# Substitutions in a minibinder against an NlpC/P60 domain

The target was an NlpC/P60 domain-containing protein from Bacillaceae.

Target sequence: MGGSTPAAFGGSGYLNYVFNNVGISIPRTISSIWNATKPVSTPQVGDIVFFNTSSGPSHAGIYLGNNQFIHSGSSTGVTISDMNVSSWTTRYIGARTAL

Starting binder: MEKLLKEFREDAERLIRRAKEAGIDLERTEETRRLGNILVKRYEEKAKALGNAKKPRKVMEILVMAMKGKLLEVEAKVKALE

This is the structural model for those sequences.
């Protein structure tokens, strides 16, 4: 989980920072964000991509196109990752839009 | 849109790398924040011109804020090490 400020972003906190600052209200946890957003079959830039890193929707990031997403990793902080890397591909569960 | 995001990401990464190399993490936090705001504003203006998706302005605002969040995180973590 972690915080939602630049000093201590957690995974869901980073998403809250981004979306709240553009006037889009989303819930606080990854699983509740998943439940509150609309599924999309193919992610578009700005959509949220979700992963099962523990139990169900437990991690997410913002899709940047070209199979890349920006997210707050627990050890890396905010970083850009590739969905084609096997650790992410195997955990990927879908994309959703908050728009 | 994808080209714009790639350019923004590369600009942000270069700024972070230059800050680390120059020791700017501690001495130039305000300048780093200022440059981040300029990049956000620059890409906000470009988002206005793109017009290629449903709600293209909002999509660009999300992406700009995502990159700004990364820049601010770096600044905050450096400050915490002081």
């Amino acid at each position: 989980m972690g915080g939602s400020t630049p000093a201590a972003f957690g995974g869901s906190g980073y998403l809250n920072y981004v979306f709240n600052n553009v006037g889009i209200s989303i819930p606080r946890t990854i699983s509740s964000i998943w439940n509150a957003t609309k599924p999309v079959s193919t992610p578009q830039v700005g959509d949220i991509v979700f992963f099962n890193t523990s139990s169900g929707p437990s991690h997410a990031g913002i899709y940047l196109g070209n199979n890349q997403f920006i997210h707050s990793g627990s050890s890396t902080g905010v970083t850009i990752s590739d969905m084609n890397v096997s650790s992410w591909t195997t955990r990927y569960i879908g994309a959703r839009t908050a728009l | 849109m994808e080209k714009l995001l790639k350019e923004f990401r590369e600009d942000a990464e270069r700024l972070i790398r230059r800050a680390k190399e120059a020791g700017i993490d501690l001495e130039r936090t305000e300048e780093t924040r200022r440059l981040g705001n300029i990049l956000v504003k620059r890409y906000e203006e470009k988002a206005k011109a793109l017009g290629n998706a449903k709600k293209p302005r909002k999509v660009m605002e999300i992406l700009v804020m995502a990159m700004k969040g990364k820049l601010l995180e770096v600044e905050a973590k450096v400050k915490a090490l002081e």

All structures and outcomes came from computational prediction, and none was measured.

## Helix 3 and the target helix

The first mutant combined E13K, K55R and M65F, and the modelled interface improved greatly. On binder helix 3, Phe65 lay against target Tyr17, Val18, Asn21 and Val22, as methionine had, but offered a broader, stiffer surface. Binder Lys55 had only grazed target Leu99, whereas Arg55 rested on it and formed a salt bridge with target Asp47. Position 13, on binder helix 1, made no steady contact either way. No substitution could be credited alone, and all three passed into the running best.

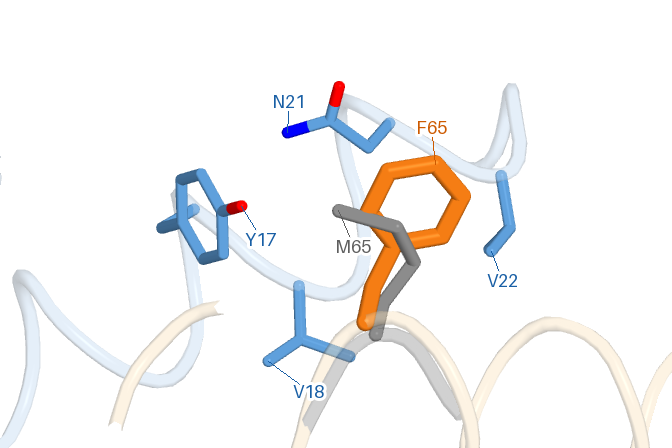
M65F beside target Tyr17, Val18, Asn21 and Val22, with the old side chain gray, the new one orange and target residues blue. Each close-up shows one of several predicted models, with close polar atoms joined by dashes; the text counts only contacts that most of the models share.

L5E, I16V and K68R together were predicted to weaken binding markedly. Arg68 on binder helix 3 merely brushed target Tyr17, like the lysine before it, and neither helix 1 position held the target before or after. Yet the binder shifted, parting its Leu39 and Tyr43 from target Leu64 and Val45, which suggested an indirect effect.

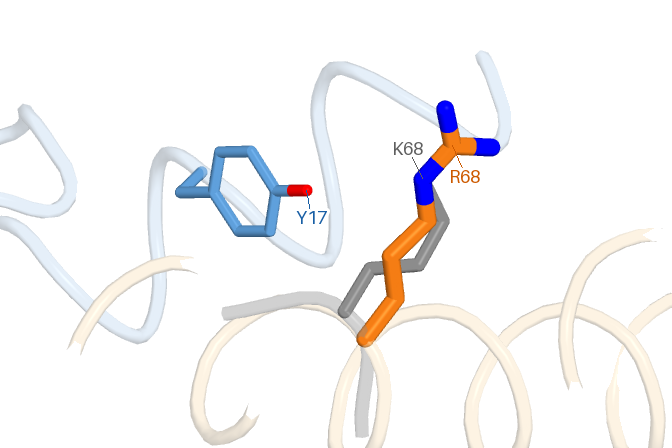
K68R beside target Tyr17.

When L5E and I16V came with the loop substitution N52D instead, the modelled interface again deteriorated sharply. Binder Glu5 now reached target Leu64, while positions 16 and 52 stayed uninvolved, and the same Leu39 and Tyr43 contacts vanished as the binder moved. The shared helix 1 pair was the likely cause, perhaps because a new charge and a shorter side chain disturbed the binder's own packing.

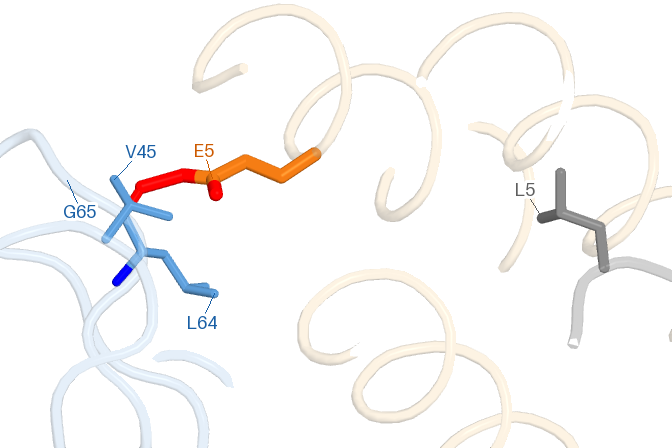
L5E near target Val45, Leu64 and Gly65, with the old binder laid onto the new pose.

Y43L, F65L and A66N brought a large deterioration, leaving no reliably modelled placement. In the running best, binder Tyr43 touched target Val45, Phe65 covered the target helix, and the Ala66 backbone hydrogen-bonded to target Tyr14. So close an approach may have left little room for asparagine, although two aromatic rings were also removed.

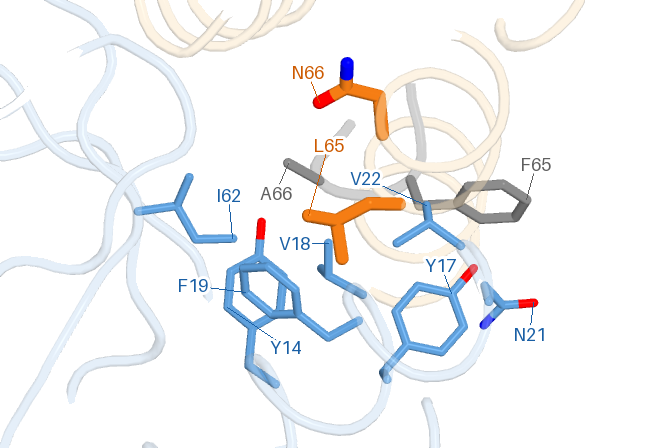
F65L and A66N laid onto the earlier pose, near target Tyr14, Tyr17, Val18 and Val22.

## Along helix 3

The mutant carrying E31N, Y43F and K58S was predicted to bind much more weakly. Binder Lys58 had lain along target Val22, Ile24 and Leu99 and hydrogen-bonded to the Val22 backbone. Serine, presumably too short for either job, only skimmed Leu99. On binder helix 2, Phe43 lost the tyrosine's contact with target Val45, and position 31 remained uninvolved. The binder also shifted and lost its Arg55 salt bridge.

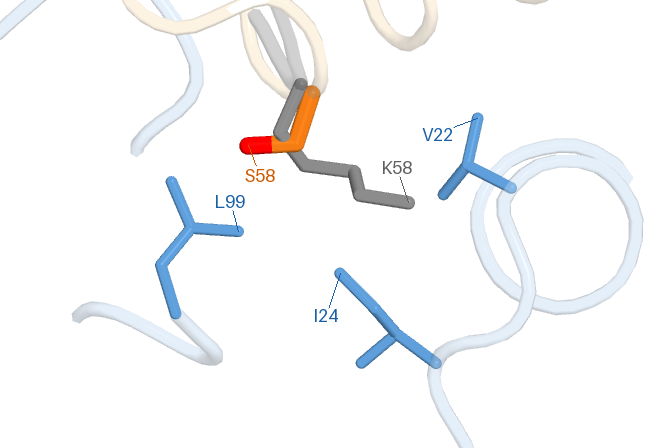
K58S with target Val22, Ile24 and Leu99.

With R55K, A66E and L72R, the modelled interface deteriorated severely, and the binder could not be placed with confidence. Its Arg55 had paired with target Asp47, and its Leu72 had leaned on target Tyr17. Putting charges at the previously nonpolar positions 66 and 72 was a plausible cause, since burying a charge strips away its water.

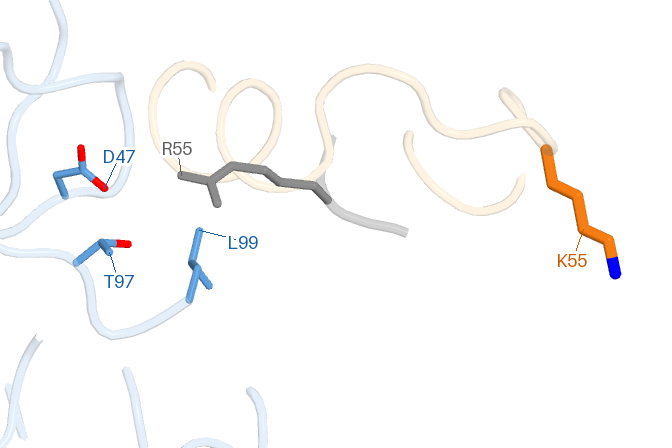
R55K laid onto the earlier pose, beside target Asp47, Thr97 and Leu99.

F65Y, A66R and L72F were predicted to weaken binding greatly. No dependable arrangement emerged, so the new contacts were unknown. Binder positions 65 and 72, which had both touched target Tyr17, stayed largely hydrophobic. The more drastic change was a long, charged arginine where binder Ala66 had sat close to target Tyr14.

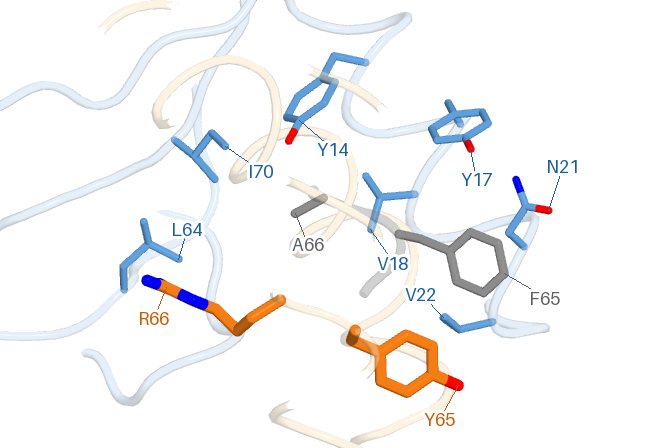
F65Y and A66R laid onto the earlier pose, near target Tyr14, Tyr17, Val18 and Ile70.

L39N, F65N and G69H left predicted binding about the same, and the running best was kept. Binder Asn65 traded the ring's broad packing for hydrogen bonds to the backbone of target Tyr17 and Val18. Binder His69 settled against target Tyr14, Tyr17 and Val78, where glycine had offered almost nothing. The binder moved, losing its position 39 contact with target Leu64 and its Arg55 salt bridge, while its Asn37 and Arg42 gained hydrogen bonds to target Thr79 and Ile80. Gains and losses apparently cancelled.

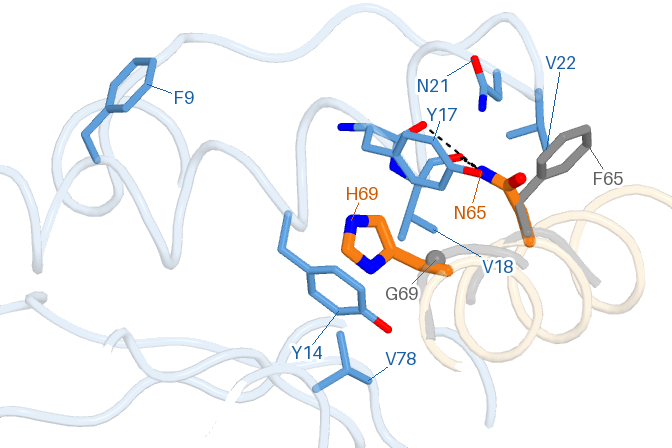
F65N and G69H among target Tyr14, Tyr17, Val18 and Val78.

The modelled interface became far worse with I62L, F65I and K68M. Binder Ile62 had nestled among target Val18, Phe19, Val22, Ile62 and Leu99, and leucine lost Val22 and Leu99. Binder Ile65 also missed Val22, Met68 gave up a faint touch on target Tyr17, and the Arg55 salt bridge broke as the pose changed. Shape probably mattered on this patch as well as hydrophobicity.

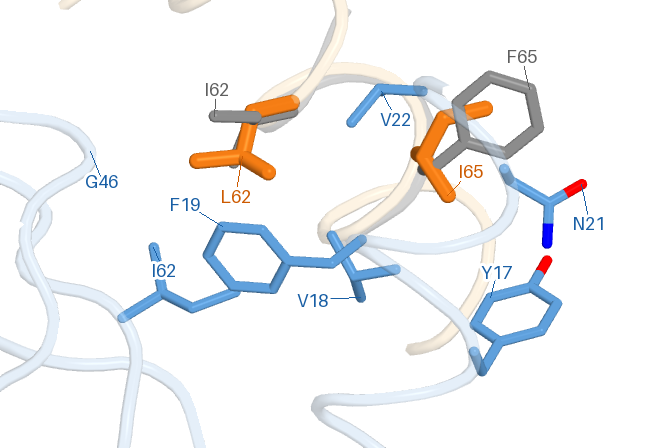
I62L and F65I against target Tyr17, Val18, Phe19, Val22 and Ile62.

V59I, I62D and F65Y caused a steep fall in predicted binding, with no trustworthy pose. Binder Val59 had touched target Val45, and both it and Phe65 grew only modestly. The likeliest culprit was binder Asp62, a carboxylate where isoleucine had faced a cluster of nonpolar target side chains.

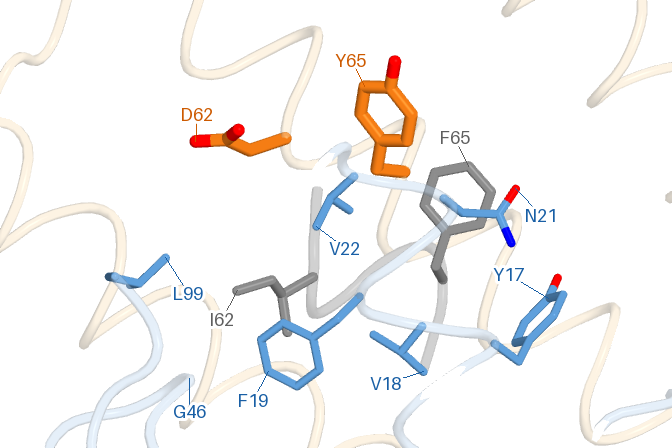
I62D and F65Y laid onto the earlier pose, near target Val18, Phe19, Val22 and Leu99.

R28Y, R55E and E73R made the modelled interface deteriorate substantially. Binder Glu55 lost the arginine's contacts with target Asp47 and Leu99, as might be expected for like charges. Binder Arg73 still touched target Val78 but lacked the glutamate's hydrogen bond to that backbone and its contact with target Gly77. On helix 2, binder Tyr28 lost only a glancing contact with target Thr79, so the charge reversals seemed more important.

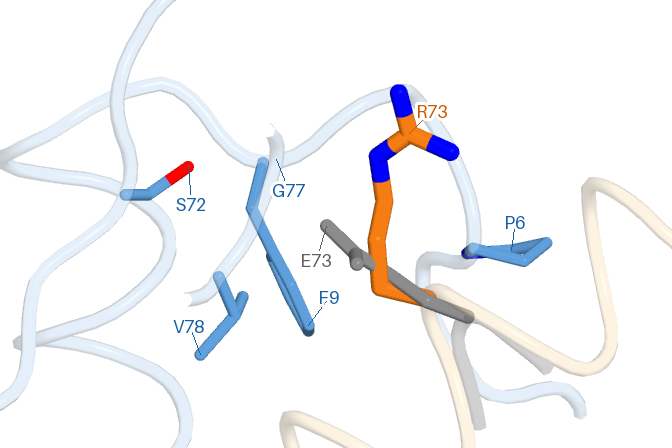
E73R near target Phe9, Gly77 and Val78.

For R55D, A66L and L72R, predicted binding was much weaker and the binder's placement uncertain. Aspartate could not replace arginine as a partner for target Asp47, and binder Arg72 put a charge where leucine had met target Tyr17. Binder Leu66, although nonpolar, may have been too bulky beside target Tyr14. These effects could not be separated.

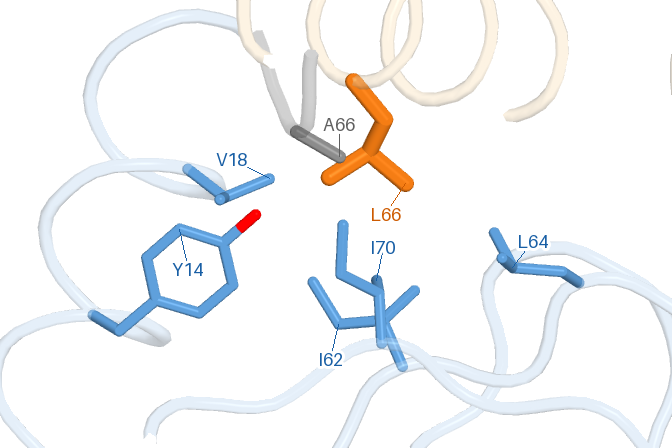
A66L among target Tyr14, Val18, Ile62, Leu64 and Ile70.

## Target Tyr17 and the target strands

I24T, A53S and K68R were predicted to strengthen binding greatly, and this mutant became the running best. Binder Arg68 now lay against target Tyr17, which lysine had scarcely reached, a pairing that suits arginine's flat, charged end. Binder loop positions 24 and 53 made no steady contact before or after. Helix 2 lost its Leu39 and Tyr43 contacts, but helix 1 engaged, with binder Leu5 on target Val45 and binder Arg9 hydrogen-bonded to the backbone of target Leu64. K68R had also appeared in a much poorer mutant, so it did not guarantee a gain. The loop substitutions may have helped by adjusting how the helices sat.

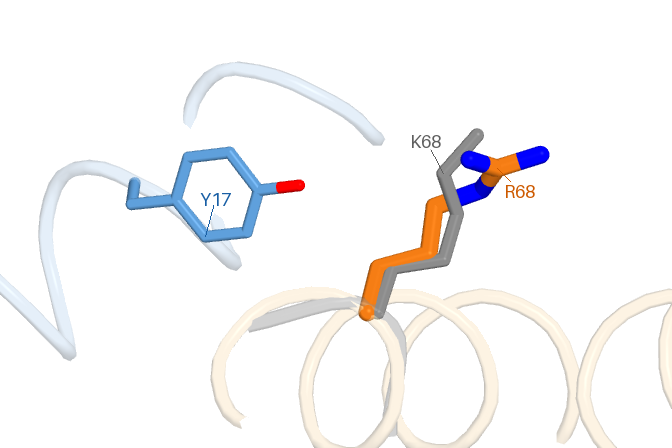
K68R next to target Tyr17.

On this new background, A66N, K70H and E73K made the modelled interface far worse. Binder Asn66 still hydrogen-bonded to target Tyr14 and touched target Ile70, so asparagine could be accommodated here. However, binder Lys70 and Glu73 had both hydrogen-bonded to the backbone of target Val78. His70 hardly reached that residue and Lys73 lay on target Phe9 instead, which pointed to the lost grip on the strand as a cause.

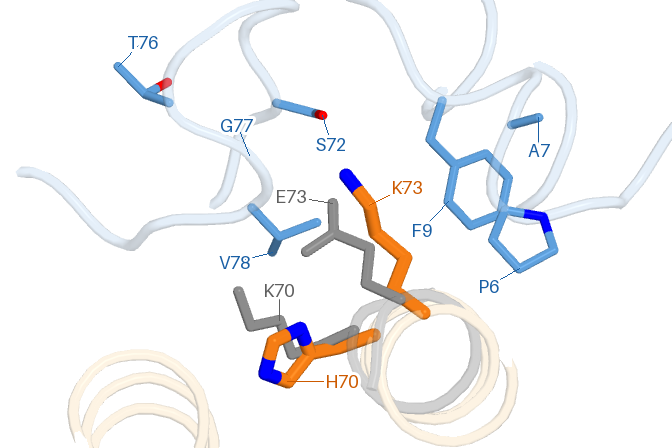
E73K and K70H near target Phe9, Gly77 and Val78.

R9H, F65Q and R68W produced no appreciable change in predicted binding and were not carried forward. Binder His9 kept the arginine's hydrogen bond to target Leu64 and added one to target Gln68, though it lost target Gly65 and Asn66. Binder Gln65 retained the phenylalanine's contacts except target Tyr17, which binder Trp68 covered as arginine had. An aromatic ring at position 65 thus appeared dispensable in this setting.

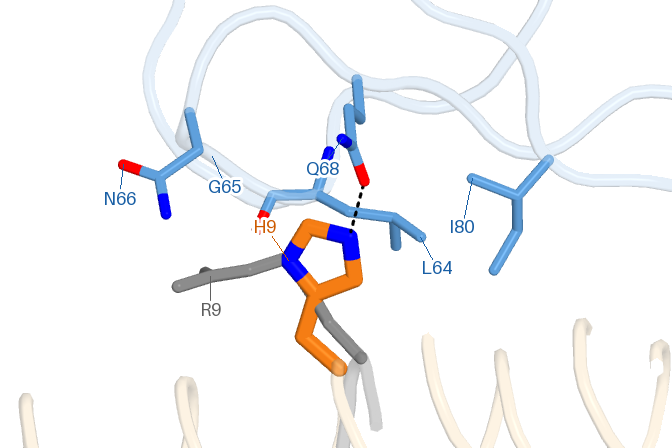
R9H with target Leu64, Gly65, Asn66 and Gln68.

After L63F, F65L and R68F, the modelled interface deteriorated heavily and no convincing pose remained. Binder Leu63 had rested on target Val45, where a rigid ring may not have fitted. The accompanying substitutions altered two binder residues that had touched target Tyr17, so the cause stayed open.

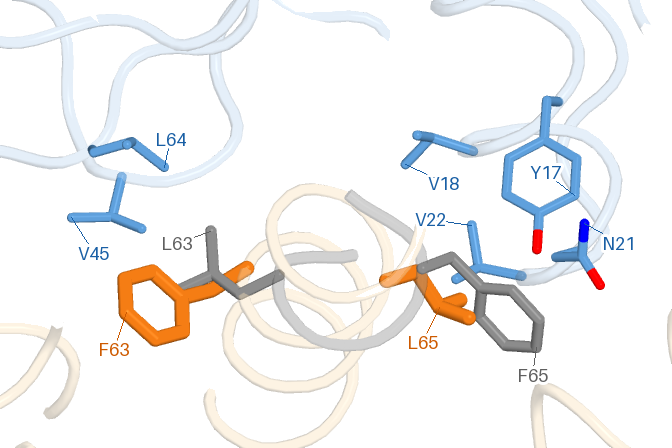
F65L and L63F laid onto the earlier pose, near target Tyr17, Val18, Val22 and Val45.

K13A, T29I and R55K left the modelled interface about as good as before, and the running best stood. Binder Ala13 lost the lysine's hydrogen bond to target Gln68 and most of its contact with target Ile80, while position 29 on helix 2 stayed uninvolved. Binder Lys55 lost the salt bridge to target Asp47 and only grazed target Leu99. Neither polar link seemed essential, which cautioned against crediting the first mutant's gain to Arg55 alone.

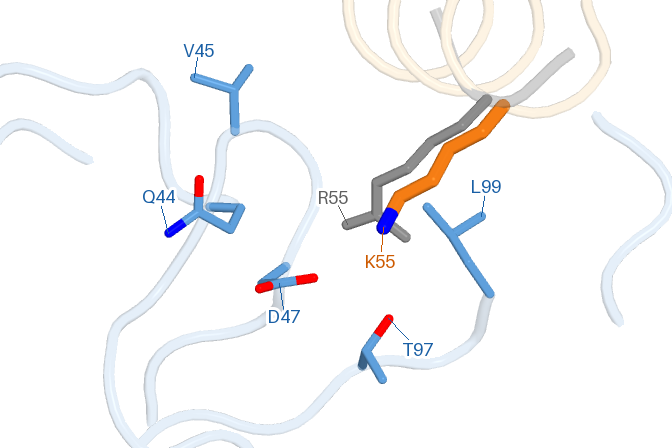
R55K near target Val45, Asp47 and Leu99.

## The interface as a whole

The best design overall carried E13K, I24T, A53S, K55R, M65F and K68R, and its confidently modelled interface was far better than the starting one.

Final binder: MEKLLKEFREDAKRLIRRAKEAGTDLERTEETRRLGNILVKRYEEKAKALGNSKRPRKVMEILVFAMRGKLLEVEAKVKALE

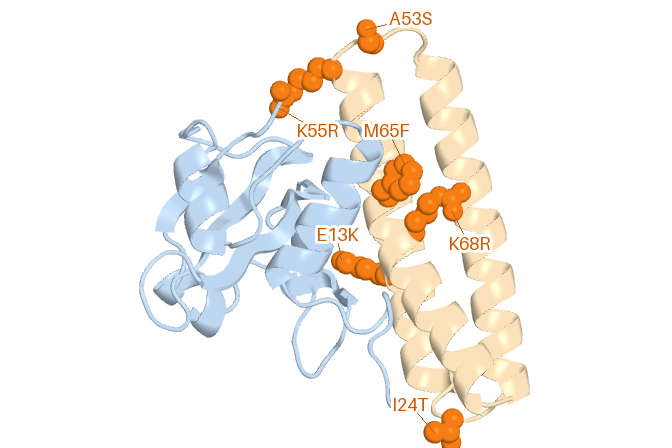
The final complex, with the target pale blue, the binder pale orange and side chains that differ from the start as orange spheres.

Because substitutions always came in groups, the preferences at single positions remained inferences. The predictions favored a closely fitted nonpolar face on binder helix 3: Ile62 in the cluster around target Val18 and Phe19, Val59 and Leu63 on target Val45, a small Ala66 beside target Tyr14, and Leu72 on target Tyr17. Binder Phe65 and Arg68 suited the target helix, although asparagine or glutamine at 65 and tryptophan at 68 were tolerated in particular combinations.

Around that face, the predictions favored long polar side chains that reached the target backbone: binder Lys58 to target Val22, and binder Lys70 and Glu73 to target Val78. Helix 1 added Arg9 or His9 at target Leu64, with hydrophobic Leu5 and Ile16 against target Val45 and Ile80. Either arginine or lysine served at binder position 55.

The predictions disfavored mutants with an acid at binder position 55 or 62, anything larger than alanine at 66, a short side chain at 58, a positive charge at 72 or 73, or L5E paired with I16V.